Client: The target is a nitroreductase family deazaflavin-dependent oxidoreductase from Nocardioides sp.: MGTDSVCYLTTTGRRSGRPHRIEIWFLERGDAVYLFSGGGERSDWVRNLQREPHVDLELPGRPSQRYSASVVKDADDGLRREMDVKYYATDPGEHITEWARDSTVVRLTPLA

The starting nanobody, numbered sequentially like the target, is: QVQLQESGGGLVQPGGSLRLSCAASGDVSSIYLMGWYRQSPGKQRELVATIFSKGSTNHVYSVKGRFTISRENAKNAWYLQMNSLKPEDTGVYYCHALLESDSLSWGQGTQVTVSS

Predicted structure:
Amino acid sequence: MGTDSVCYLTTTGRRSGRPHRIEIWFLERGDAVYLFSGGGERSDWVRNLQREPHVDLELPGRPSQRYSASVVKDADDGLRREMDVKYYATDPGEHITEWARDSTVVRLTPLA
Amino acid sequence: QVQLQESGGGLVQPGGSLRLSCAASGDVSSIYLMGWYRQSPGKQRELVATIFSKGSTNHVYSVKGRFTISRENAKNAWYLQMNSLKPEDTGVYYCHALLESDSLSWGQGTQVTVSS
């Protein structure tokens, strides 16, 4: 858990045009990376990437890379449970936490 | 911006109890959830328990039945009641907040030592 605890996302400020870097939790699946926002579309980083979806992401121990970001409309319960298990150590069979259930999900795919 | 301050740590014998407190100040209305983490020397920080602003709680398996996270809304304070303490519970305990902005906030930690 601790070695995979945070990544750093850089979005383009929707008003300033300047880089906006945040520390945030993440889940990797294959080449895709998933981020959860409890604030949803009220959060600056979500609003920024909706205007400019090309973002930089620095995963633990790896150099920053360019990704394309999109809000996931219908993220399934399986994805939400994996994120819950990673950060809140929920047991199998427990219902999804309010955070995992209600968060806006953003998918990042590498630009190649 | 939220500031977190832990208190209540100390030295206790195995089987004993401690109650940790976390006082929050600043923009406390932005707190989405609070958690307690712990770190033993030479190990990584690990989750212990979480509580959401609406009151639901989660505890990791190793502390279920022994530890209880709770909140006192009137004081903007969160607690970790630790019963039946074991030497393996020894570590620095950190209060942690996830804000609605998705920012992470950490306290400075309070030492818990379980030893005869």

Consultant: Every structure and binding outcome here is computed, not measured.

Client: The first variant changes binder phenylalanine 52 to valine and aspartate 102 to glycine. Phe52 rests against target Thr97, Glu98 and Trp99; Asp102 hydrogen-bonds to target Ser37, Ser43, Trp45 and the Gly38 backbone. Would this likely compromise the binder's hold?

Consultant: Yes, likely so, and no reliable pose emerges. Glycine has no side chain to accept those hydrogen bonds, a plausible cause, though the edits aren't separated.

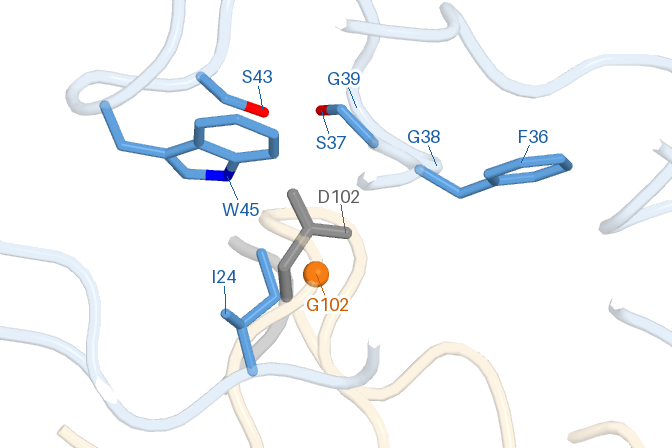
Aspartate 102 to glycine near target Ser37, Ser43 and Trp45, with the old side chain gray, the new orange and target residues blue. Each close-up shows one of several predicted models, with close polar atoms joined by dashes; only those that persist from model to model count as bonds in the text.

Client: Next are threonine 50 to serine, asparagine 58 to serine and leucine 98 to isoleucine. Thr50 touches target Tyr88, Asn58 grazes the same area, and Leu98 meets target Trp99. Is this predicted to bind more tightly than the parent sequence?

Consultant: No, less tightly, with an uncertain placement. Trimming or reshaping side chains may loosen the fit against those aromatic rings.

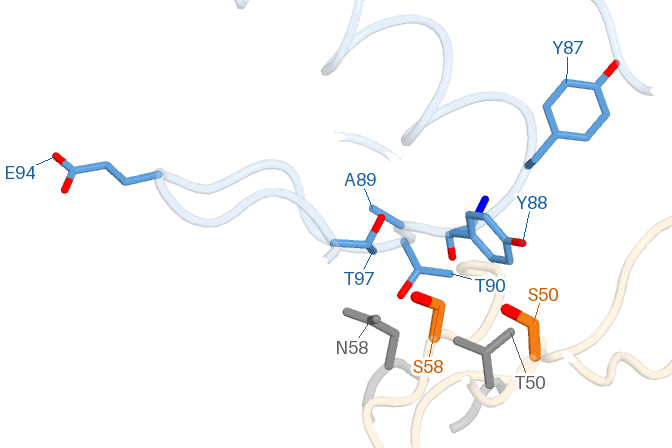
Asparagine 58 to serine and threonine 50 to serine near target Tyr88 and Thr90.

Client: Take tyrosine 32 to arginine, leucine 98 to tyrosine and glutamate 100 to isoleucine. Tyr32 and Leu98 touch target Trp99, while Tyr32 and Glu100 hydrogen-bond to the backbone of target Glu98 and Gly39, respectively. Is predicted binding lower or higher?

Consultant: Neither; essentially the same. Tyr98 contacts target Trp25 and Trp99 and hydrogen-bonds to Trp99 and the Gly38 backbone. Arg32 meets target Gly38, but both old backbone bonds disappear, so gains and losses may cancel. The parent sequence stays.

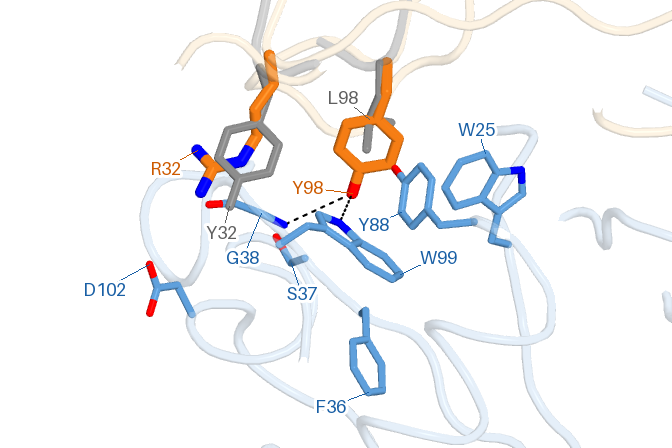
Leucine 98 to tyrosine and tyrosine 32 to arginine near target Trp25, Gly38 and Trp99.

Client: Consider phenylalanine 52 to leucine, beside target Trp99, and asparagine 58 to leucine, at the fringe of target Tyr88 and Thr90. True or false: predicted binding falls below the parent sequence's.

Consultant: True, and the pose becomes doubtful. Leucine may suit the partly polar surroundings of position 58 poorly, though either edit could be responsible.

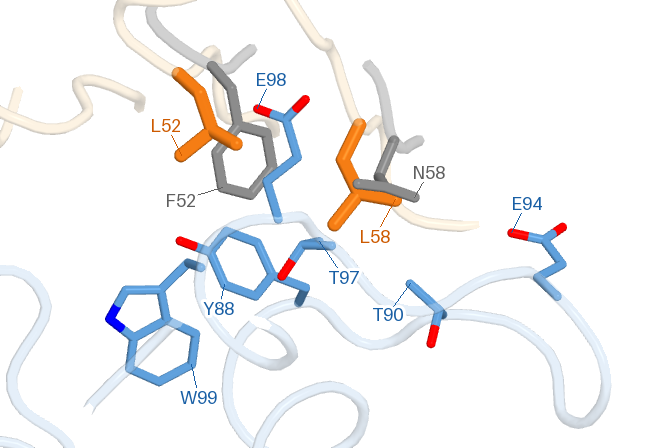
Asparagine 58 to leucine and phenylalanine 52 to leucine near target Tyr88, Thr90 and Trp99.

Client: Now threonine 50 to isoleucine, against target Tyr88, and glutamate 100 to threonine, where the backbone bonds to target Gly39. Would the hold likely suffer?

Consultant: Unlikely; it probably stays the same. Ile50 still meets target Tyr88, while Thr100 only brushes Gly39, suggesting that bond is dispensable. Neither edit is kept.

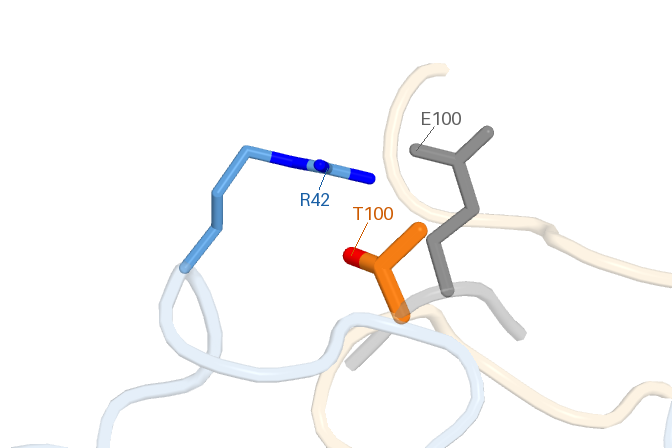
Glutamate 100 to threonine near target Arg42.

Client: Then come leucine 33 to methionine, phenylalanine 52 to valine and serine 56 to aspartate. Leu33 touches target Tyr88 and Trp99, Phe52 covers target Thr97 through Trp99, and Ser56 hydrogen-bonds to target Glu98. Is tighter binding predicted?

Consultant: Yes, far tighter, and this becomes the parent sequence. Met33 spans target Trp25 and Tyr88, Val52 shifts to Tyr88, and Asp56 has no lasting contact. The framework gains contacts with target Thr3, Asp4 and Tyr87. The smaller valine may let the binder settle differently, but no edit earns sole credit. Its presence here does point to Gly102 as the first variant's problem.

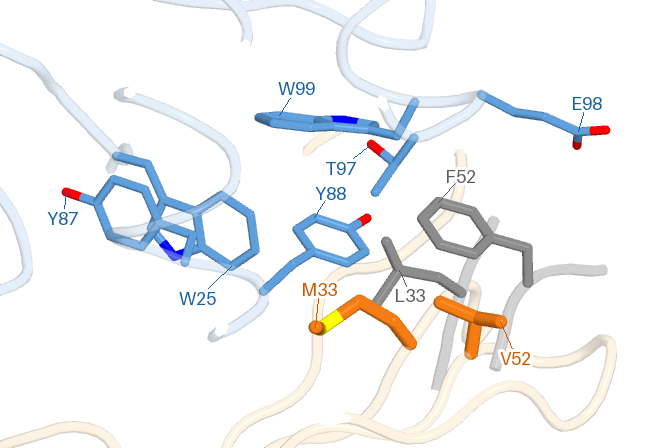
Leucine 33 to methionine and phenylalanine 52 to valine near target Trp25, Tyr88 and Trp99.

Client: Try asparagine 58 to glutamine and aspartate 102 to threonine. Asn58 now hydrogen-bonds to the target's Tyr88 backbone, and Asp102's partners include target Gly39 too. Is predicted binding lower or higher?

Consultant: Much lower, without a dependable pose. Neutral threonine probably cannot replace a carboxylate among so many hydrogen-bond donors, and glutamine may be too long.

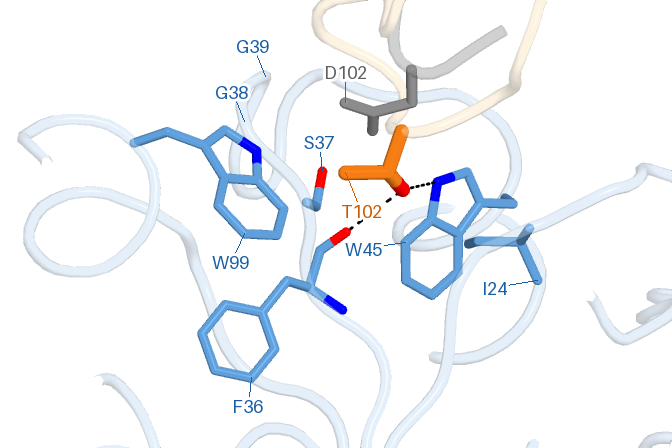
Aspartate 102 to threonine near target Ser37, Gly38, Gly39 and Trp45.

Client: Next, serine 103 to glutamate and leucine 104 to valine. Ser103 has no regular partner; Leu104 lies along target Glu23, Ile24 and Trp25. True or false: predicted binding drops.

Consultant: True, sharply, and the placement is unclear. The added negative charge may sit badly near target Glu23, and valine offers less surface for packing.

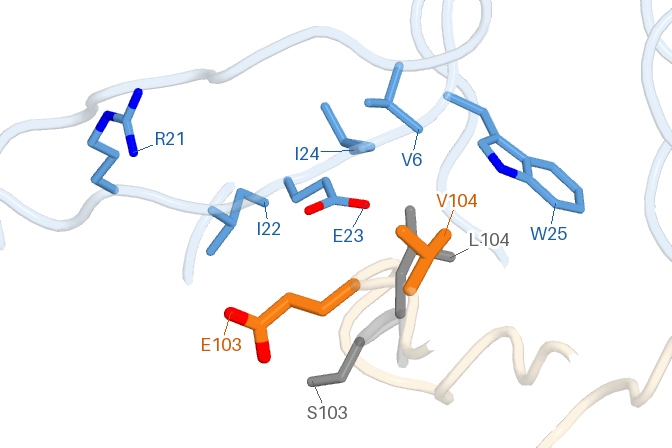
Leucine 104 to valine and serine 103 to glutamate near target Glu23, Ile24 and Trp25.

Client: What about asparagine 58 to histidine, at target Tyr88 through Thr90, and leucine 104 to isoleucine, on the target's Glu23 strand? Would they likely compromise the hold?

Consultant: Yes, likely severely. Ile104 keeps the same neighbours. His58 trades the bond to the target's Tyr88 backbone for one to Glu94, and binder Tyr32 gains one to the target's Trp99 backbone. However, binder His96 and Asp102 lose bonds to target Trp25 and Gly39, respectively. A slight misalignment may be responsible, though the contacts hardly explain so large a drop.

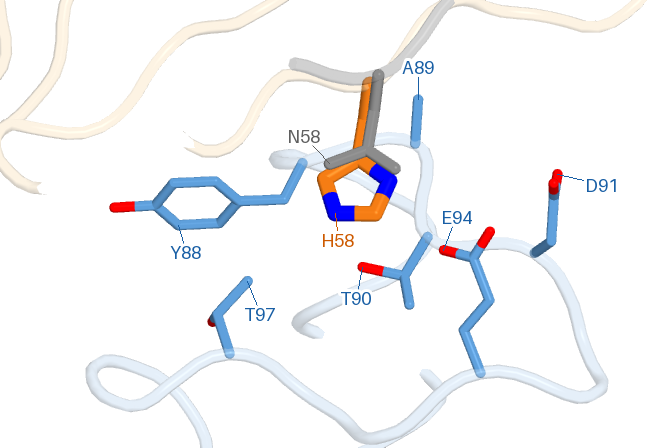
Asparagine 58 to histidine near target Tyr88, Thr90 and Glu94.

Client: Suppose leucine 104 to isoleucine, on that strand, accompanies aspartate 102 to arginine, amid target Ser37, Ser43 and Trp45. Is tighter binding predicted?

Consultant: No, far weaker, with no trustworthy pose. Arginine is long, positive and a hydrogen-bond donor, whereas this site appears to want a compact acceptor.

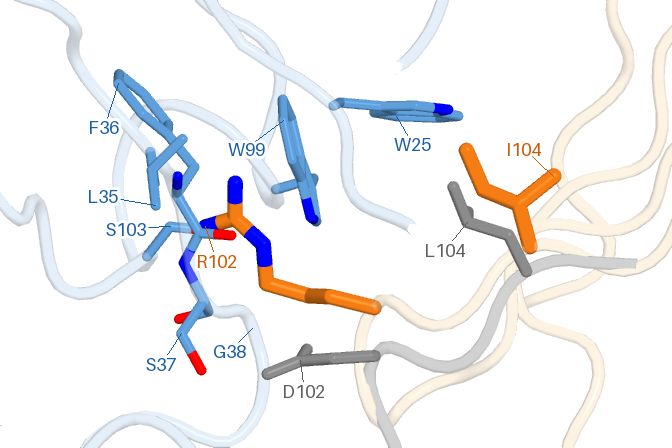
Aspartate 102 to arginine and leucine 104 to isoleucine, overlaid on the parent sequence's pose near target Trp25, Ser37 and Gly38.

Client: Take tyrosine 32 to leucine, leucine 98 to tryptophan and aspartate 102 to lysine. Tyr32 touches target Trp99, Leu98 touches target Trp25 and Trp99, and Asp102 has its polar network. Is predicted binding lower or higher?

Consultant: Far lower, and the binder finds no convincing position. Lysine again reverses the charge at 102, while tryptophan may crowd the target's own rings.

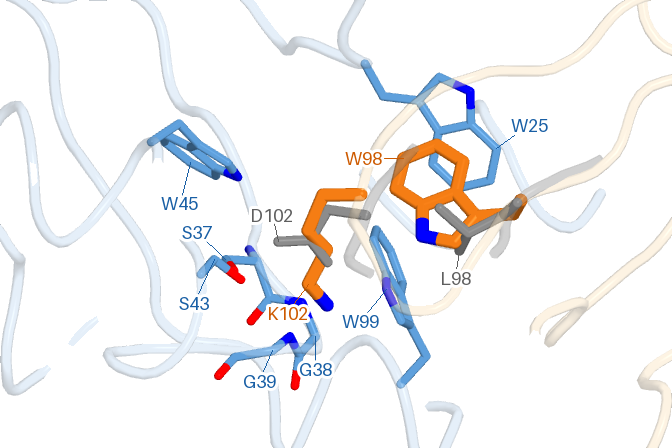
Aspartate 102 to lysine and leucine 98 to tryptophan, overlaid on the parent sequence's pose near target Trp25, Ser37 and Trp99.

Client: Now tyrosine 32 to leucine, histidine 59 to glutamate and leucine 104 to phenylalanine. The old residues meet target Trp99, skim Ala89 and line the Glu23 strand, respectively. True or false: predicted binding weakens.

Consultant: True, greatly, leaving the pose unresolved. Phenylalanine may be too bulky for the strand, but the other edits could contribute.

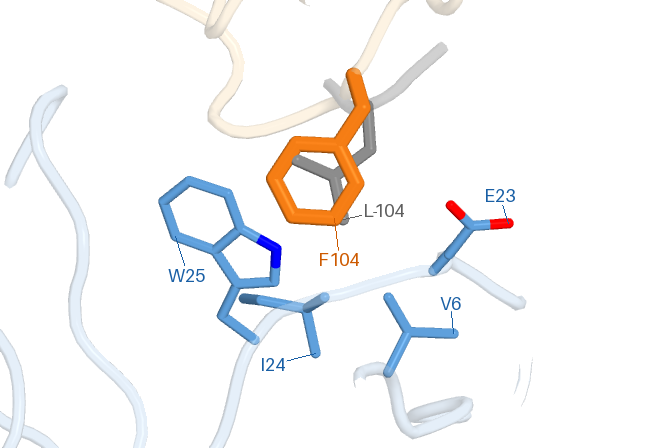
Leucine 104 to phenylalanine near target Val6, Glu23 and Trp25.

Client: Consider histidine 59 to isoleucine and glutamate 100 to threonine. The old residues only graze target Ala89 and Gly39, respectively. Would the hold likely suffer?

Consultant: Yes, likely a great deal, with no credible pose. The contacts don't explain it. Thr100 is tolerated in an earlier variant, so suspicion leans toward Ile59.

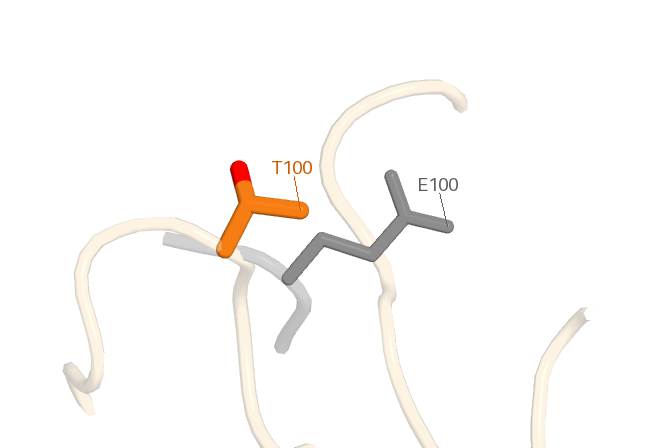
Glutamate 100 to threonine, with no target residue close enough to draw.

Client: Next are leucine 98 to tyrosine, by target Trp25 and Trp99, and leucine 104 to glycine, along target Glu23 through Trp25. Is this predicted to bind more tightly?

Consultant: No, much less tightly, and its placement is unreliable. Glycine removes the nonpolar side chain and adds flexibility, probably undermining the strand contact.

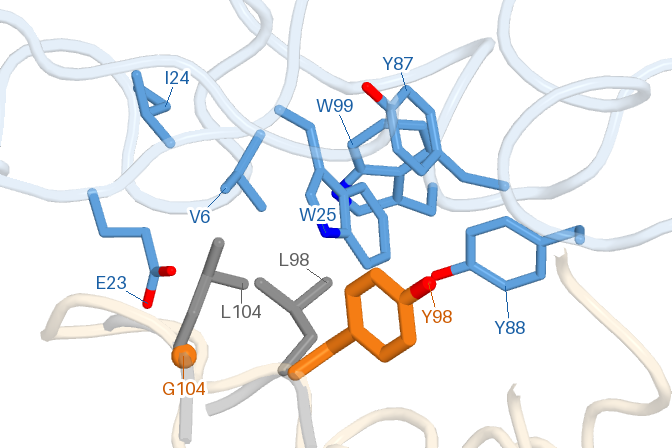
Leucine 98 to tyrosine and leucine 104 to glycine, overlaid on the parent sequence's pose near target Glu23, Trp25 and Trp99.

Client: With those same starting contacts, is predicted binding lower or higher after leucine 98 to aspartate and leucine 104 to phenylalanine?

Consultant: Much lower, again without a settled pose. Burying a carboxylate against the target's tryptophans is probably costly, and Phe104 may add crowding.

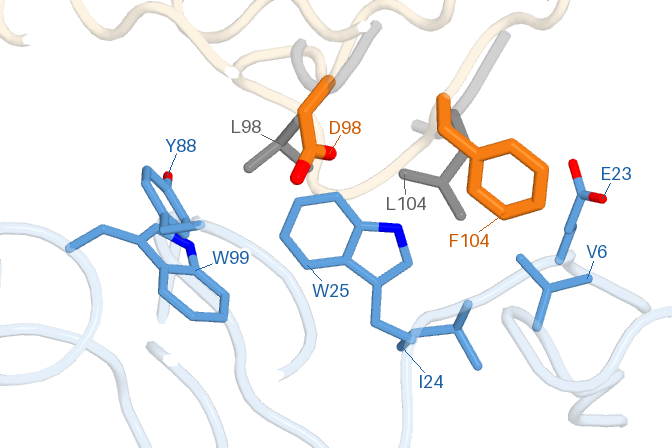
Leucine 104 to phenylalanine and leucine 98 to aspartate, overlaid on the parent sequence's pose near target Glu23, Trp25 and Trp99.

Client: At the same sites, take leucine 98 to tyrosine and leucine 104 to valine. True or false: predicted binding falls below the parent sequence's.

Consultant: False; it is about level, so the parent sequence stays. Tyr98 keeps both target tryptophans and hydrogen-bonds to Trp99 and the Gly38 backbone. Val104 loses target Ile24 but forms a backbone bond with Glu23. Since glycine fares far worse alongside Tyr98, position 104 appears to need some nonpolar bulk.

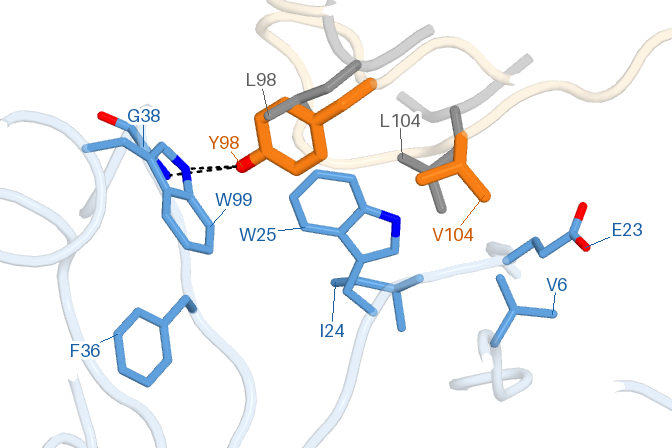
Leucine 98 to tyrosine and leucine 104 to valine near target Glu23, Trp25, Gly38 and Trp99.

Client: Try methionine 33 to leucine with leucine 98 to tyrosine. Met33 touches target Trp25 and Tyr88; Leu98 touches target Trp25 and Trp99. Would the hold likely be compromised?

Consultant: Unlikely; it would probably tighten, and both edits carry forward. The restored Leu33 touches just Tyr88 on the target, while Tyr98 meets both tryptophans and bonds to Trp99 and the Gly38 backbone. Tyrosine plausibly suits this spot by combining ring packing with a polar tip, though its contribution isn't isolated.

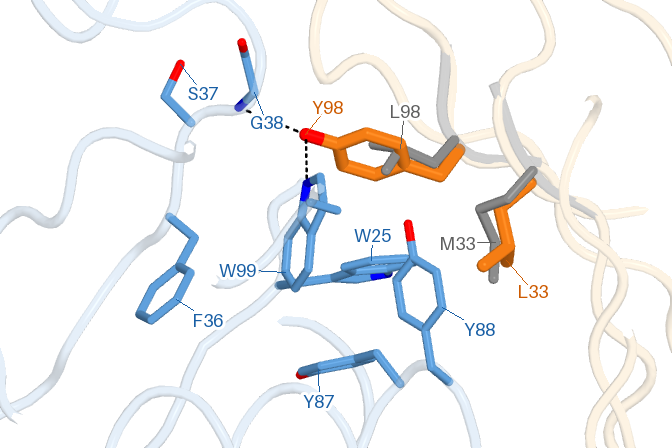
Leucine 98 to tyrosine and methionine 33 to leucine near target Trp25, Gly38, Tyr88 and Trp99.

Client: Now tyrosine 32 to arginine and aspartate 56 to threonine. Tyr32 leans on target Trp99; Asp56 has no stable partner. Is tighter binding predicted?

Consultant: Yes, tighter, and both edits are kept. Arg32 lies against target Gly38 and hydrogen-bonds to its backbone, where an exposed carbonyl would suit this long donor. Thr56 still lacks a lasting contact, but removing a negative charge near target Glu98 might also help.

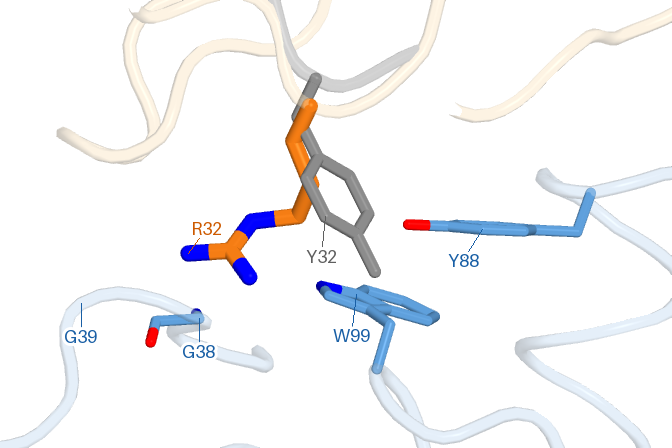
Tyrosine 32 to arginine near target Gly38, Gly39 and Trp99.

Client: Which design is best overall?

Consultant: That last variant, predicted to bind far better than the start, with a confidently modelled interface. It differs by Arg32, Val52, Thr56 and Tyr98: QVQLQESGGGLVQPGGSLRLSCAASGDVSSIRLMGWYRQSPGKQRELVATIVSKGTTNHVYSVKGRFTISRENAKNAWYLQMNSLKPEDTGVYYCHAYLESDSLSWGQGTQVTVSS

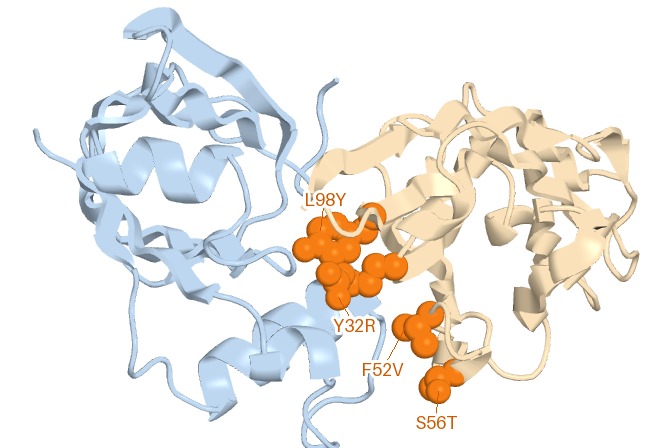
The final complex, with the target pale blue, the binder pale orange and side chains differing from the start as orange spheres.

Client: What does this target want from a binder?

Consultant: The predictions favor a compact carboxylate at binder 102, accepting hydrogen bonds from target Ser37, Ser43, Trp45 and the Gly38–Gly39 backbone. They favor tyrosine at 98 against target Trp25 and Trp99, arginine at 32 reaching target Gly38, and a medium aliphatic residue at 104, preferably leucine, along target Glu23 through Trp25.

Around target Tyr88, they favor modest side chains: binder Leu33, Thr50, Val52 and Asn58. Binder Lys54 and Lys64 add salt bridges to target Glu98 and Asp91, respectively, while position 100 looks comparatively tolerant.

They argue against replacing binder Asp102, Asn58 or His59, against glycine or phenylalanine at 104, and against aspartate or tryptophan at 98. Because every variant combines edits, these single-position preferences remain inferences.